# Designing a nanobody against a DUF2188 protein

The target is a DUF2188 domain-containing protein from Hyphomicrobiales, possibly just one domain of it.

Target sequence: MVTVQSGRHTYYVVQSFSLADGGYVMDKPIEARSEEAALAAARRLAVTKAVTLAFSRAGDPATGEFDGAVLIFSNGELPEELAGALGV

Starting nanobody: EVQLVESGGGLVQPGGSLTLSCAASGSTFSFLGMAWYRQAPGKKRELVAGIGPGGGTRYMDSVKGRFTISRDNAKNSVYLQMNSLRAEDTAVYYCAAVDLTPTGIFEYWGQGTLVTVSS

Predicted starting complex, target first:
């Protein structure tokens, strides 16, 4: 199905975590322009960050209707609260 | 905002079975990663089982083969089937959810349901 751009598009997000005293700290998320760009950024961050995730989410920002997130990259030992819920 | 309500806890003999349920409201359930955690008195909370939005599952080693997590997106619910229960499974079981959004990752927790395994 070719979905014409009636306001729907896919967001690609890279989320990394840094180690600090007291555990993991969530870094500012990075929006990538494609799956390939997200994977490249995530792989680069994974070299130095304790945890790196990348996911995509398709939807319409004008209406707020979004499909479920698709996990496309995971590296590092996730905080226990996230690992369980993400099934990784 | 997501609200989670657990049910199905109770008293059961060793070797018995229970099914825990968690109903979610306040967001589209299919977006959520879901998990069960447990906490016995005086112990750290620990992951029991999790199931991602895409259906991938994770289990702690001590429950593999005995517990099964599943989800029914039409009913906005996640389930934990617990078989071959042991005294050490006694704990308060918590349902948790994770929502992956463009602006951050958000976690939600239920209030818990007590499971007691006692001979």
């Amino acid at each position: 199905m070719v979905t014409v751009q009636s306001g729907r598009h896919t967001y690609y997000v890279v989320q990394s975590f840094s180690l600090a005293d007291g555990g993991y700290v969530m870094d500012k998320p990075i929006e990538a322009r494609s799956e390939e760009a997200a994977l490249a950024a995530a792989r680069r961050l994974a070299v130095t960050k304790a945890v790196t995730l990348a996911f995509s989410r398709a939807g319409d920002p004008a209406t707020g209707e979004f499909d479920g997130a698709v996990l496309i990259f995971s590296n590092g030992e996730l905080p226990e609260e996230l690992a369980g819920a993400l099934g990784v | 905002e997501v609200q989670l309500v657990e049910s199905g806890g109770g008293l059961v003999q060793p070797g018995g079975s229970l099914t825990l349920s968690c109903a979610a409201s306040g967001s589209t359930f299919s977006f959520l990663g879901m998990a069960w955690y447990r906490q016995a008195p005086g112990k750290k909370r620990e992951l029991v089982a999790g199931i991602g939005p895409g259906g991938g599952t994770r289990y702690m080693d001590s429950v593999k083969g005995r517990f099964t997590i599943s989800r029914d997106n039409a009913k906005n619910s996640v389930y934990l089937q617990m078989n071959s229960l042991r005294a050490e499974d006694t704990a308060v079981y918590y349902c948790a959810a994770v929502d992956l959004t463009p602006t951050g990752i958000f976690e939600y927790w239920g209030q818990g349901t007590l499971v007691t395994v006692s001979s």

The target's site combines a helical stretch (Glu80 to Leu86), strands bearing Phe55 and Arg57, and a loop around Asp67. The nanobody meets it with its framework and binding loops, CDR1 to CDR3. Numbering is sequential along each chain, and mutations are always in the binder.

All structures and binding effects here are computed, not measured. Each variant is built from and compared with the current lead, initially the starting nanobody.

## 1. p.Phe31Arg + p.Pro53Arg

What do arginines in CDR1 and CDR2 do?

Prediction: The variant scores below the current lead. Phe31 lies against target Phe66, Asp67 and Gly68, while Pro53 has no steady partner. The model cannot place the variant reliably, so lost ring packing is only a possible cause.

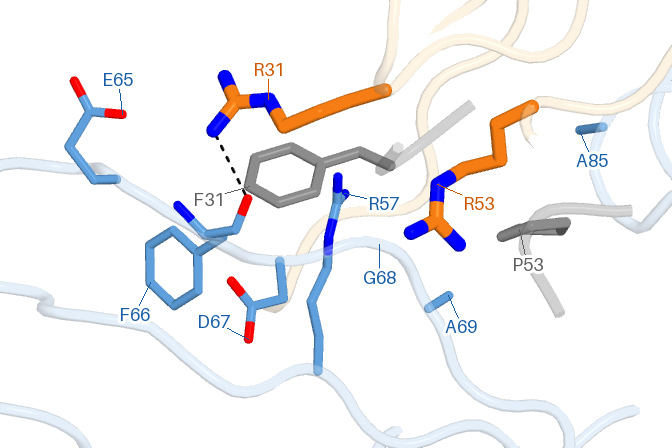
p.Phe31Arg + p.Pro53Arg near target Phe66, Asp67 and Ala85, with old side chains gray, new ones orange and target residues blue. In every panel, a dashed line is a polar contact in that particular model; only those that persist from model to model count as bonds in the text.

## 2. p.Thr101Val + p.Pro102Phe

How does a more hydrophobic CDR3 fare?

Prediction: By the model, it is less likely to bind. Thr101 grazes target Phe55 and Arg57, and Pro102 grazes target Val13. The new pose is uncertain, leaving the decline unexplained.

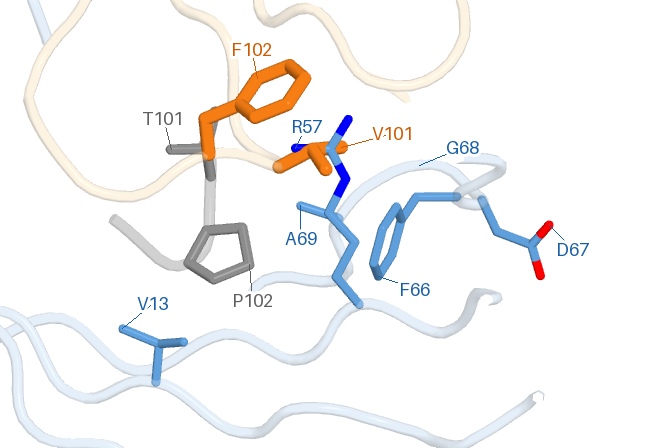
p.Thr101Val + p.Pro102Phe, overlaid on the earlier pose, near target Val13, Arg57 and Phe66.

## 3. p.Gly50Tyr

What if a CDR2 glycine becomes tyrosine?

Prediction: This scores below the current lead. Gly50 just brushes target Gly84. A ring may not fit there, though no dependable pose confirms this.

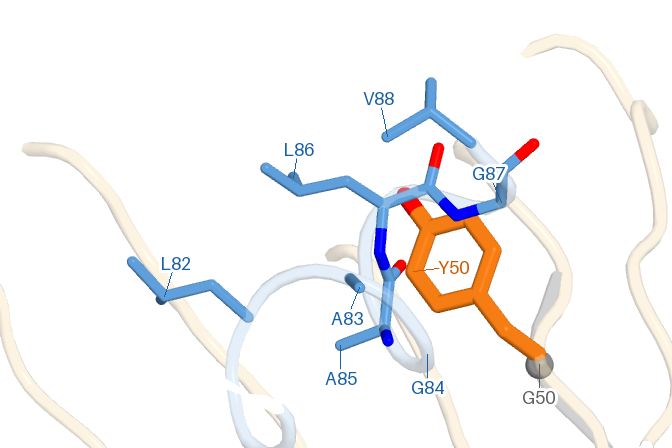
p.Gly50Tyr, overlaid on the earlier pose, near target Gly84 and Ala85.

## 4. p.Glu107Tyr

And a tyrosine replacing glutamate in CDR3?

Prediction: The variant scores above the current lead and replaces it. Glu107 hardly reaches target Glu81 and Leu82, whereas Tyr107 rests against both. The ring plausibly adds packing while removing repulsion between acids.

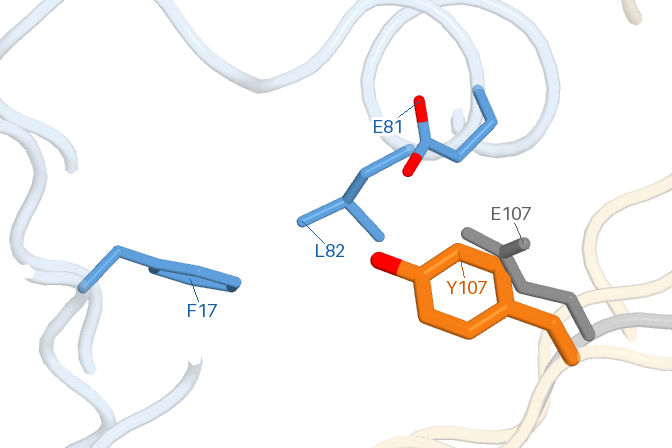
p.Glu107Tyr with target Phe17, Glu81 and Leu82.

## 5. p.Gly56Tyr + p.Ile105Ser

Suppose CDR2 gains a ring and CDR3 a small polar residue?

Prediction: Binding is less likely, by the model. Gly56 skims target Gly87, while Ile105 nestles among target Gln15, Phe17, Met26 and Leu82. Serine may underfill that patch, but the pose is unreliable and either mutation could be responsible.

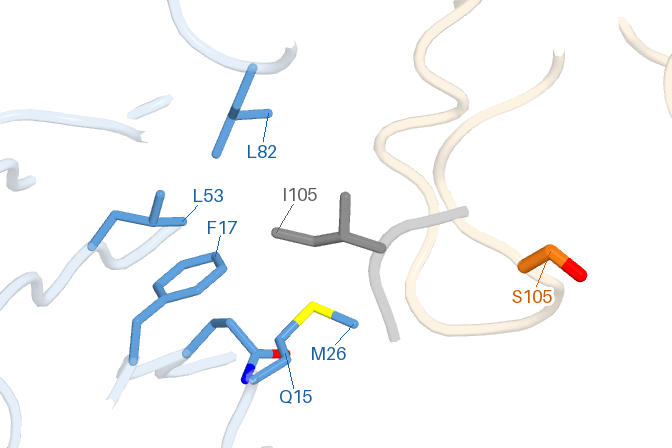
p.Ile105Ser, overlaid on the earlier pose, near target Gln15, Phe17, Met26 and Leu82.

## 6. p.Phe31His

What does a polar ring do in CDR1?

Prediction: More likely to bind by the model, this becomes the current lead. Like phenylalanine, His31 lies against target Phe66, Asp67 and Gly68, but it also hydrogen-bonds to target Arg57 and the Phe66 backbone. Its ring nitrogens seem suited to this partly polar surface.

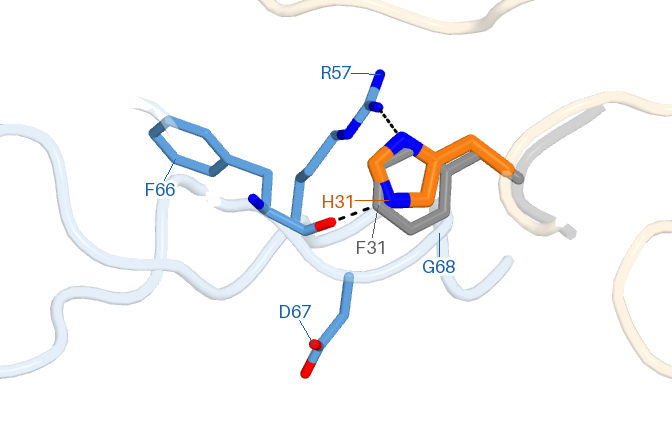
p.Phe31His with target Arg57, Phe66, Asp67 and Gly68.

## 7. p.Gly52Thr + p.Arg58Ser

What about hydroxyl side chains in CDR2?

Prediction: The pair scores far below the current lead. Thr52 settles against target Leu86, which glycine only grazed. Ser58, however, loses arginine's packing with target Gly87 and Val88 and its hydrogen bond to the Val88 backbone. Binder Met34 also loses its backbone bond to target Ala85. A new salt bridge from binder Arg45 to target Glu80 apparently cannot compensate.

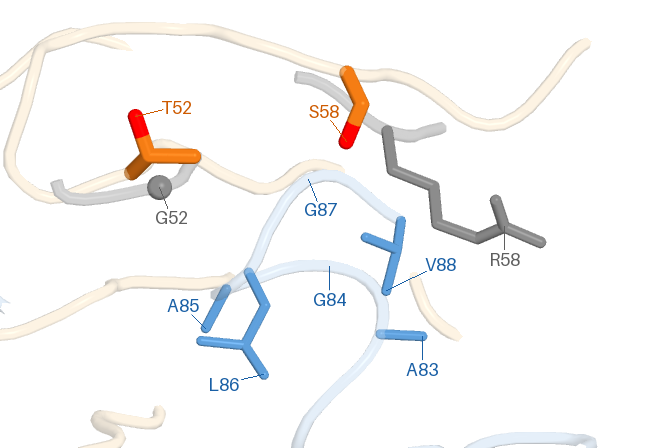
p.Gly52Thr + p.Arg58Ser with target Leu86, Gly87 and Val88.

## 8. p.His31Trp + p.Tyr107Val

What follows from enlarging a CDR1 residue and shrinking one in CDR3?

Prediction: The model makes binding far less likely. Trp31 keeps the bond to target Phe66's backbone but loses the one to target Arg57. Val107 retains tyrosine's partners, yet binder Ile105 loses target Phe17 and Leu82. Both loops may contribute.

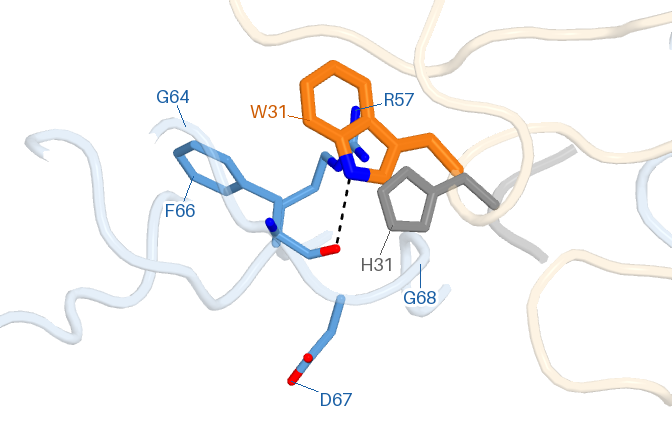
p.His31Trp with target Arg57 and Phe66.

## 9. p.Gly56Gln + p.Tyr107Asn

How do amides fare in CDR2 and CDR3?

Prediction: They score below the current lead. Gln56 adds a hydrogen bond to target Leu86's backbone, but Asn107 only skims target Glu81 and Leu82. Losing the ring's packing may outweigh the new bond.

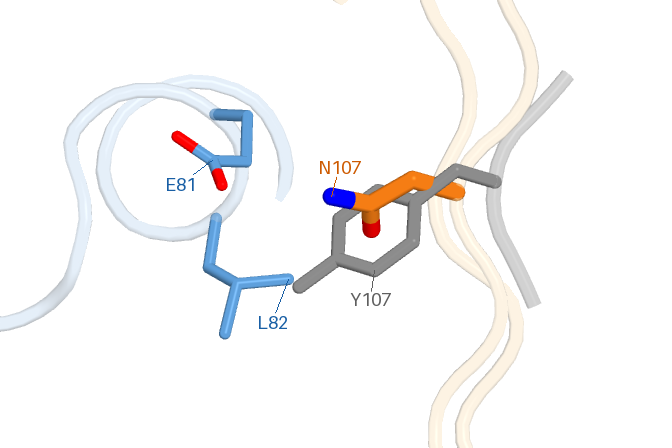
p.Tyr107Asn with target Glu81 and Leu82.

## 10. p.Asp99Glu + p.Leu100Phe

What if neighboring CDR3 residues both grow?

Prediction: The variant scores above the current lead, and both mutations carry forward. Glu99 gives up aspartate's salt bridge to target Arg57. Phe100 keeps leucine's contacts with target Phe55, Ala69 and Leu86, and its backbone bond to Arg57, while adding target Leu82. Fuller hydrophobic packing may outweigh the lost bridge and the hydrogen bonds lost by binder Met34 and Tyr37, though neither mutation is tested alone.

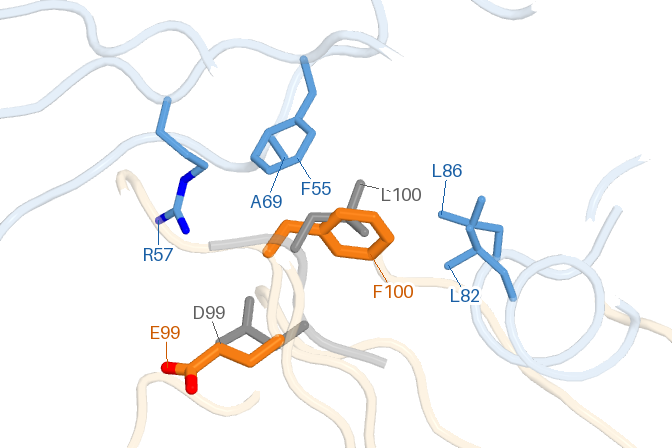
p.Asp99Glu + p.Leu100Phe with target Phe55, Arg57, Leu82 and Leu86.

## 11. p.Thr57Ala + p.Thr103Ser

Does trimming threonines in CDR2 and CDR3 matter?

Prediction: The result is less likely to bind, by the model. Position 57 grazes target Gly87 either way, and Ser103 sheds only faint contacts with target Val13 and Glu31. These changes do not explain the drop.

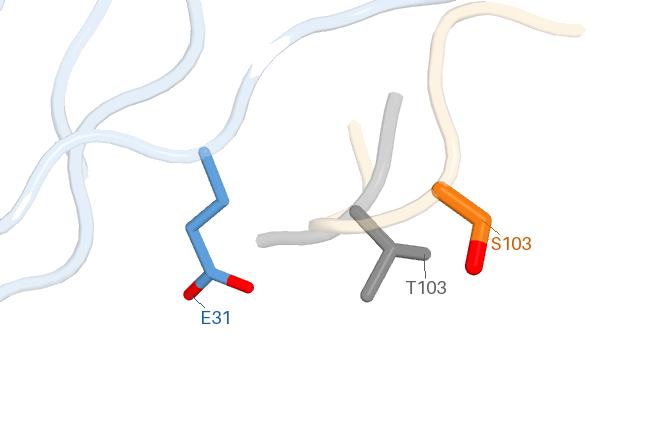
p.Thr103Ser with target Glu31.

## 12. p.Pro102Ser

What happens when CDR3's proline becomes serine?

Prediction: It scores about level with the current lead, which stays. Pro102 by now meets target Tyr11, Arg57 and Phe66; serine keeps only Tyr11. A new hydrogen bond from binder His31 to target Gly68's backbone may offset the loss.

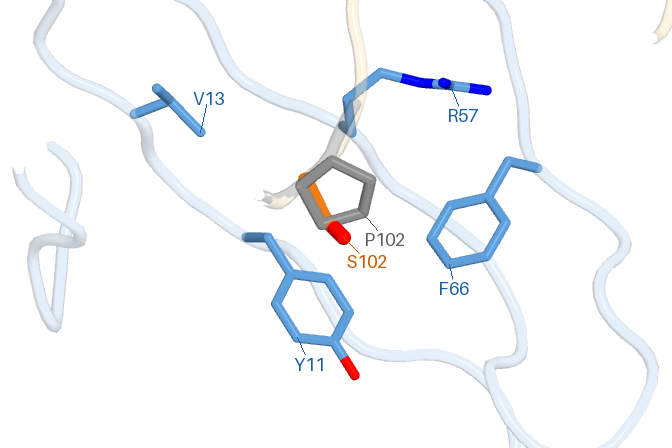
p.Pro102Ser with target Tyr11, Arg57 and Phe66.

## 13. p.Arg58Val + p.Phe100Trp

How about valine in CDR2 with a larger ring in CDR3?

Prediction: This scores far below the current lead. Arg58 holds the target's C-terminal end, and Phe100 sits between its helix and strands. Valine may be too short or tryptophan too bulky, but no trustworthy pose emerges.

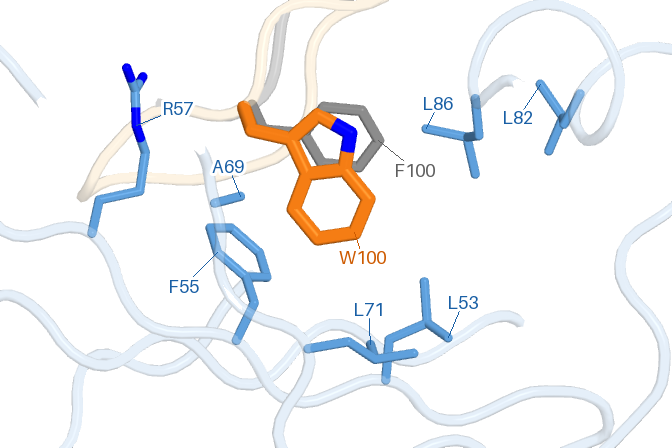
p.Phe100Trp with target Phe55, Ala69, Leu82 and Leu86.

## 14. p.His31Tyr

How does tyrosine compare with histidine in CDR1?

Prediction: By the model, the variant is far less likely to bind. Tyr31 leans on target Arg57 and Phe66 and bonds to the Gly64 backbone, losing histidine's hydrogen bond to Arg57 and its packing with target Asp67 and Gly68. The longer side chain seems a poorer fit.

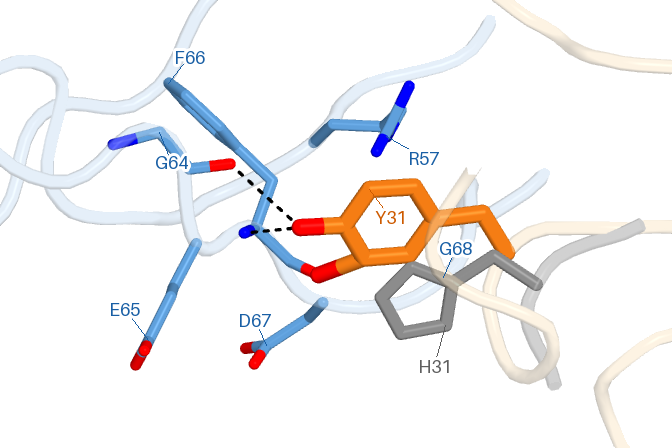
p.His31Tyr with target Arg57, Gly64 and Phe66.

## 15. p.Pro102Tyr + p.Phe106Lys

What if CDR3 gains one aromatic ring and trades another for lysine?

Prediction: The pair scores above the current lead and is kept. Tyr102 retains target Tyr11 and Phe66, leaves Arg57 and reaches Val2 and Pro61. Position 106 has no steady target contact before or after. Tyrosine's reach may help, but lysine could act indirectly, and phenylalanine at 102 accompanied a decline in variant 2.

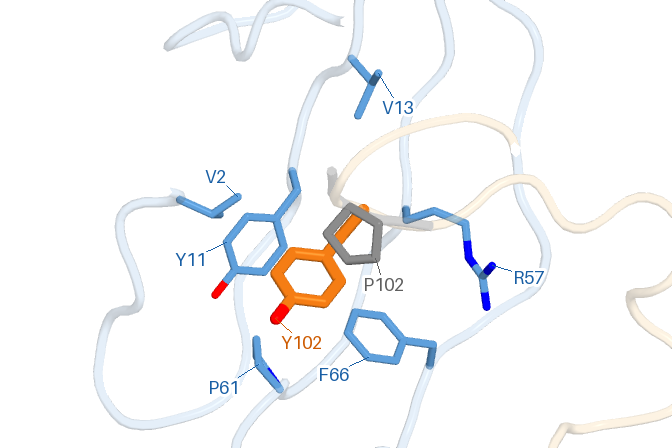
p.Pro102Tyr with target Val2, Tyr11, Pro61 and Phe66.

## 16. p.Gly50Asn

What does asparagine do at this CDR2 glycine?

Prediction: Binding is about as likely, by the model, and the current lead stays. Asn50, like glycine, only brushes the target. Binder Arg58 gains a salt bridge to target Glu80 while framework contacts with target Glu81 and Gly84 lapse, changes that may cancel.

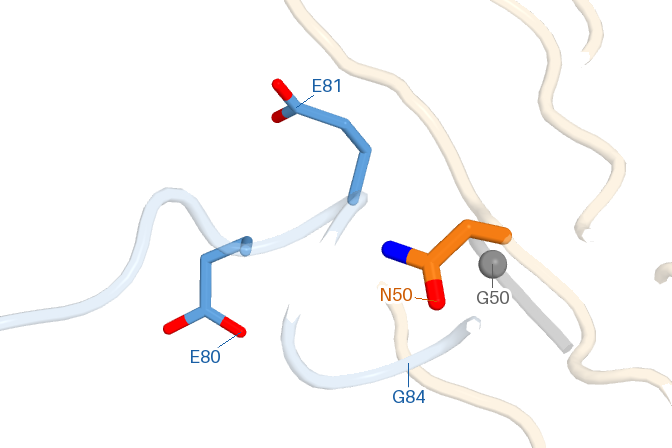
p.Gly50Asn with target Glu80, Glu81 and Gly84.

## What does this target want?

The best design is variant 15, carrying p.Phe31His + p.Asp99Glu + p.Leu100Phe + p.Pro102Tyr + p.Phe106Lys + p.Glu107Tyr. It scores far above the start, with a confidently predicted interface.

Final sequence: EVQLVESGGGLVQPGGSLTLSCAASGSTFSHLGMAWYRQAPGKKRELVAGIGPGGGTRYMDSVKGRFTISRDNAKNSVYLQMNSLRAEDTAVYYCAAVEFTYTGIKYYWGQGTLVTVSS

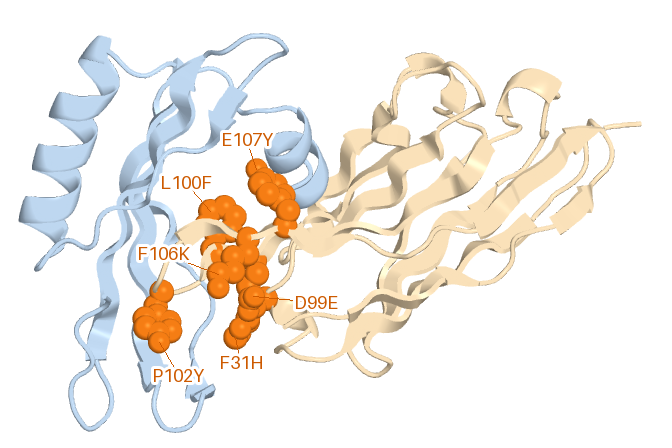
The final complex, target pale blue and binder pale orange, with mutated side chains as orange spheres.

The predictions favor a CDR3 that spreads aromatic and aliphatic side chains across the target's strands and helix. Binder Phe100 meets target Phe55 and Leu86, binder Tyr102 meets target Tyr11 and Phe66, and binder Ile105 and Tyr107 share target Met26. Of these, only Tyr107 has its benefit isolated.

Around that core, they favor compact, hydrogen-bonding histidine at binder position 31, facing target Arg57, and a long arginine at 58, reaching target Val88's backbone. Framework Tyr37 and Leu47 rest on the target's helix but are never varied.

They disfavor larger rings at binder position 31 and tyrosine at 50. On the weaker evidence of paired mutations, they also disfavor tryptophan at 100 and short side chains at 58, 105 and 107.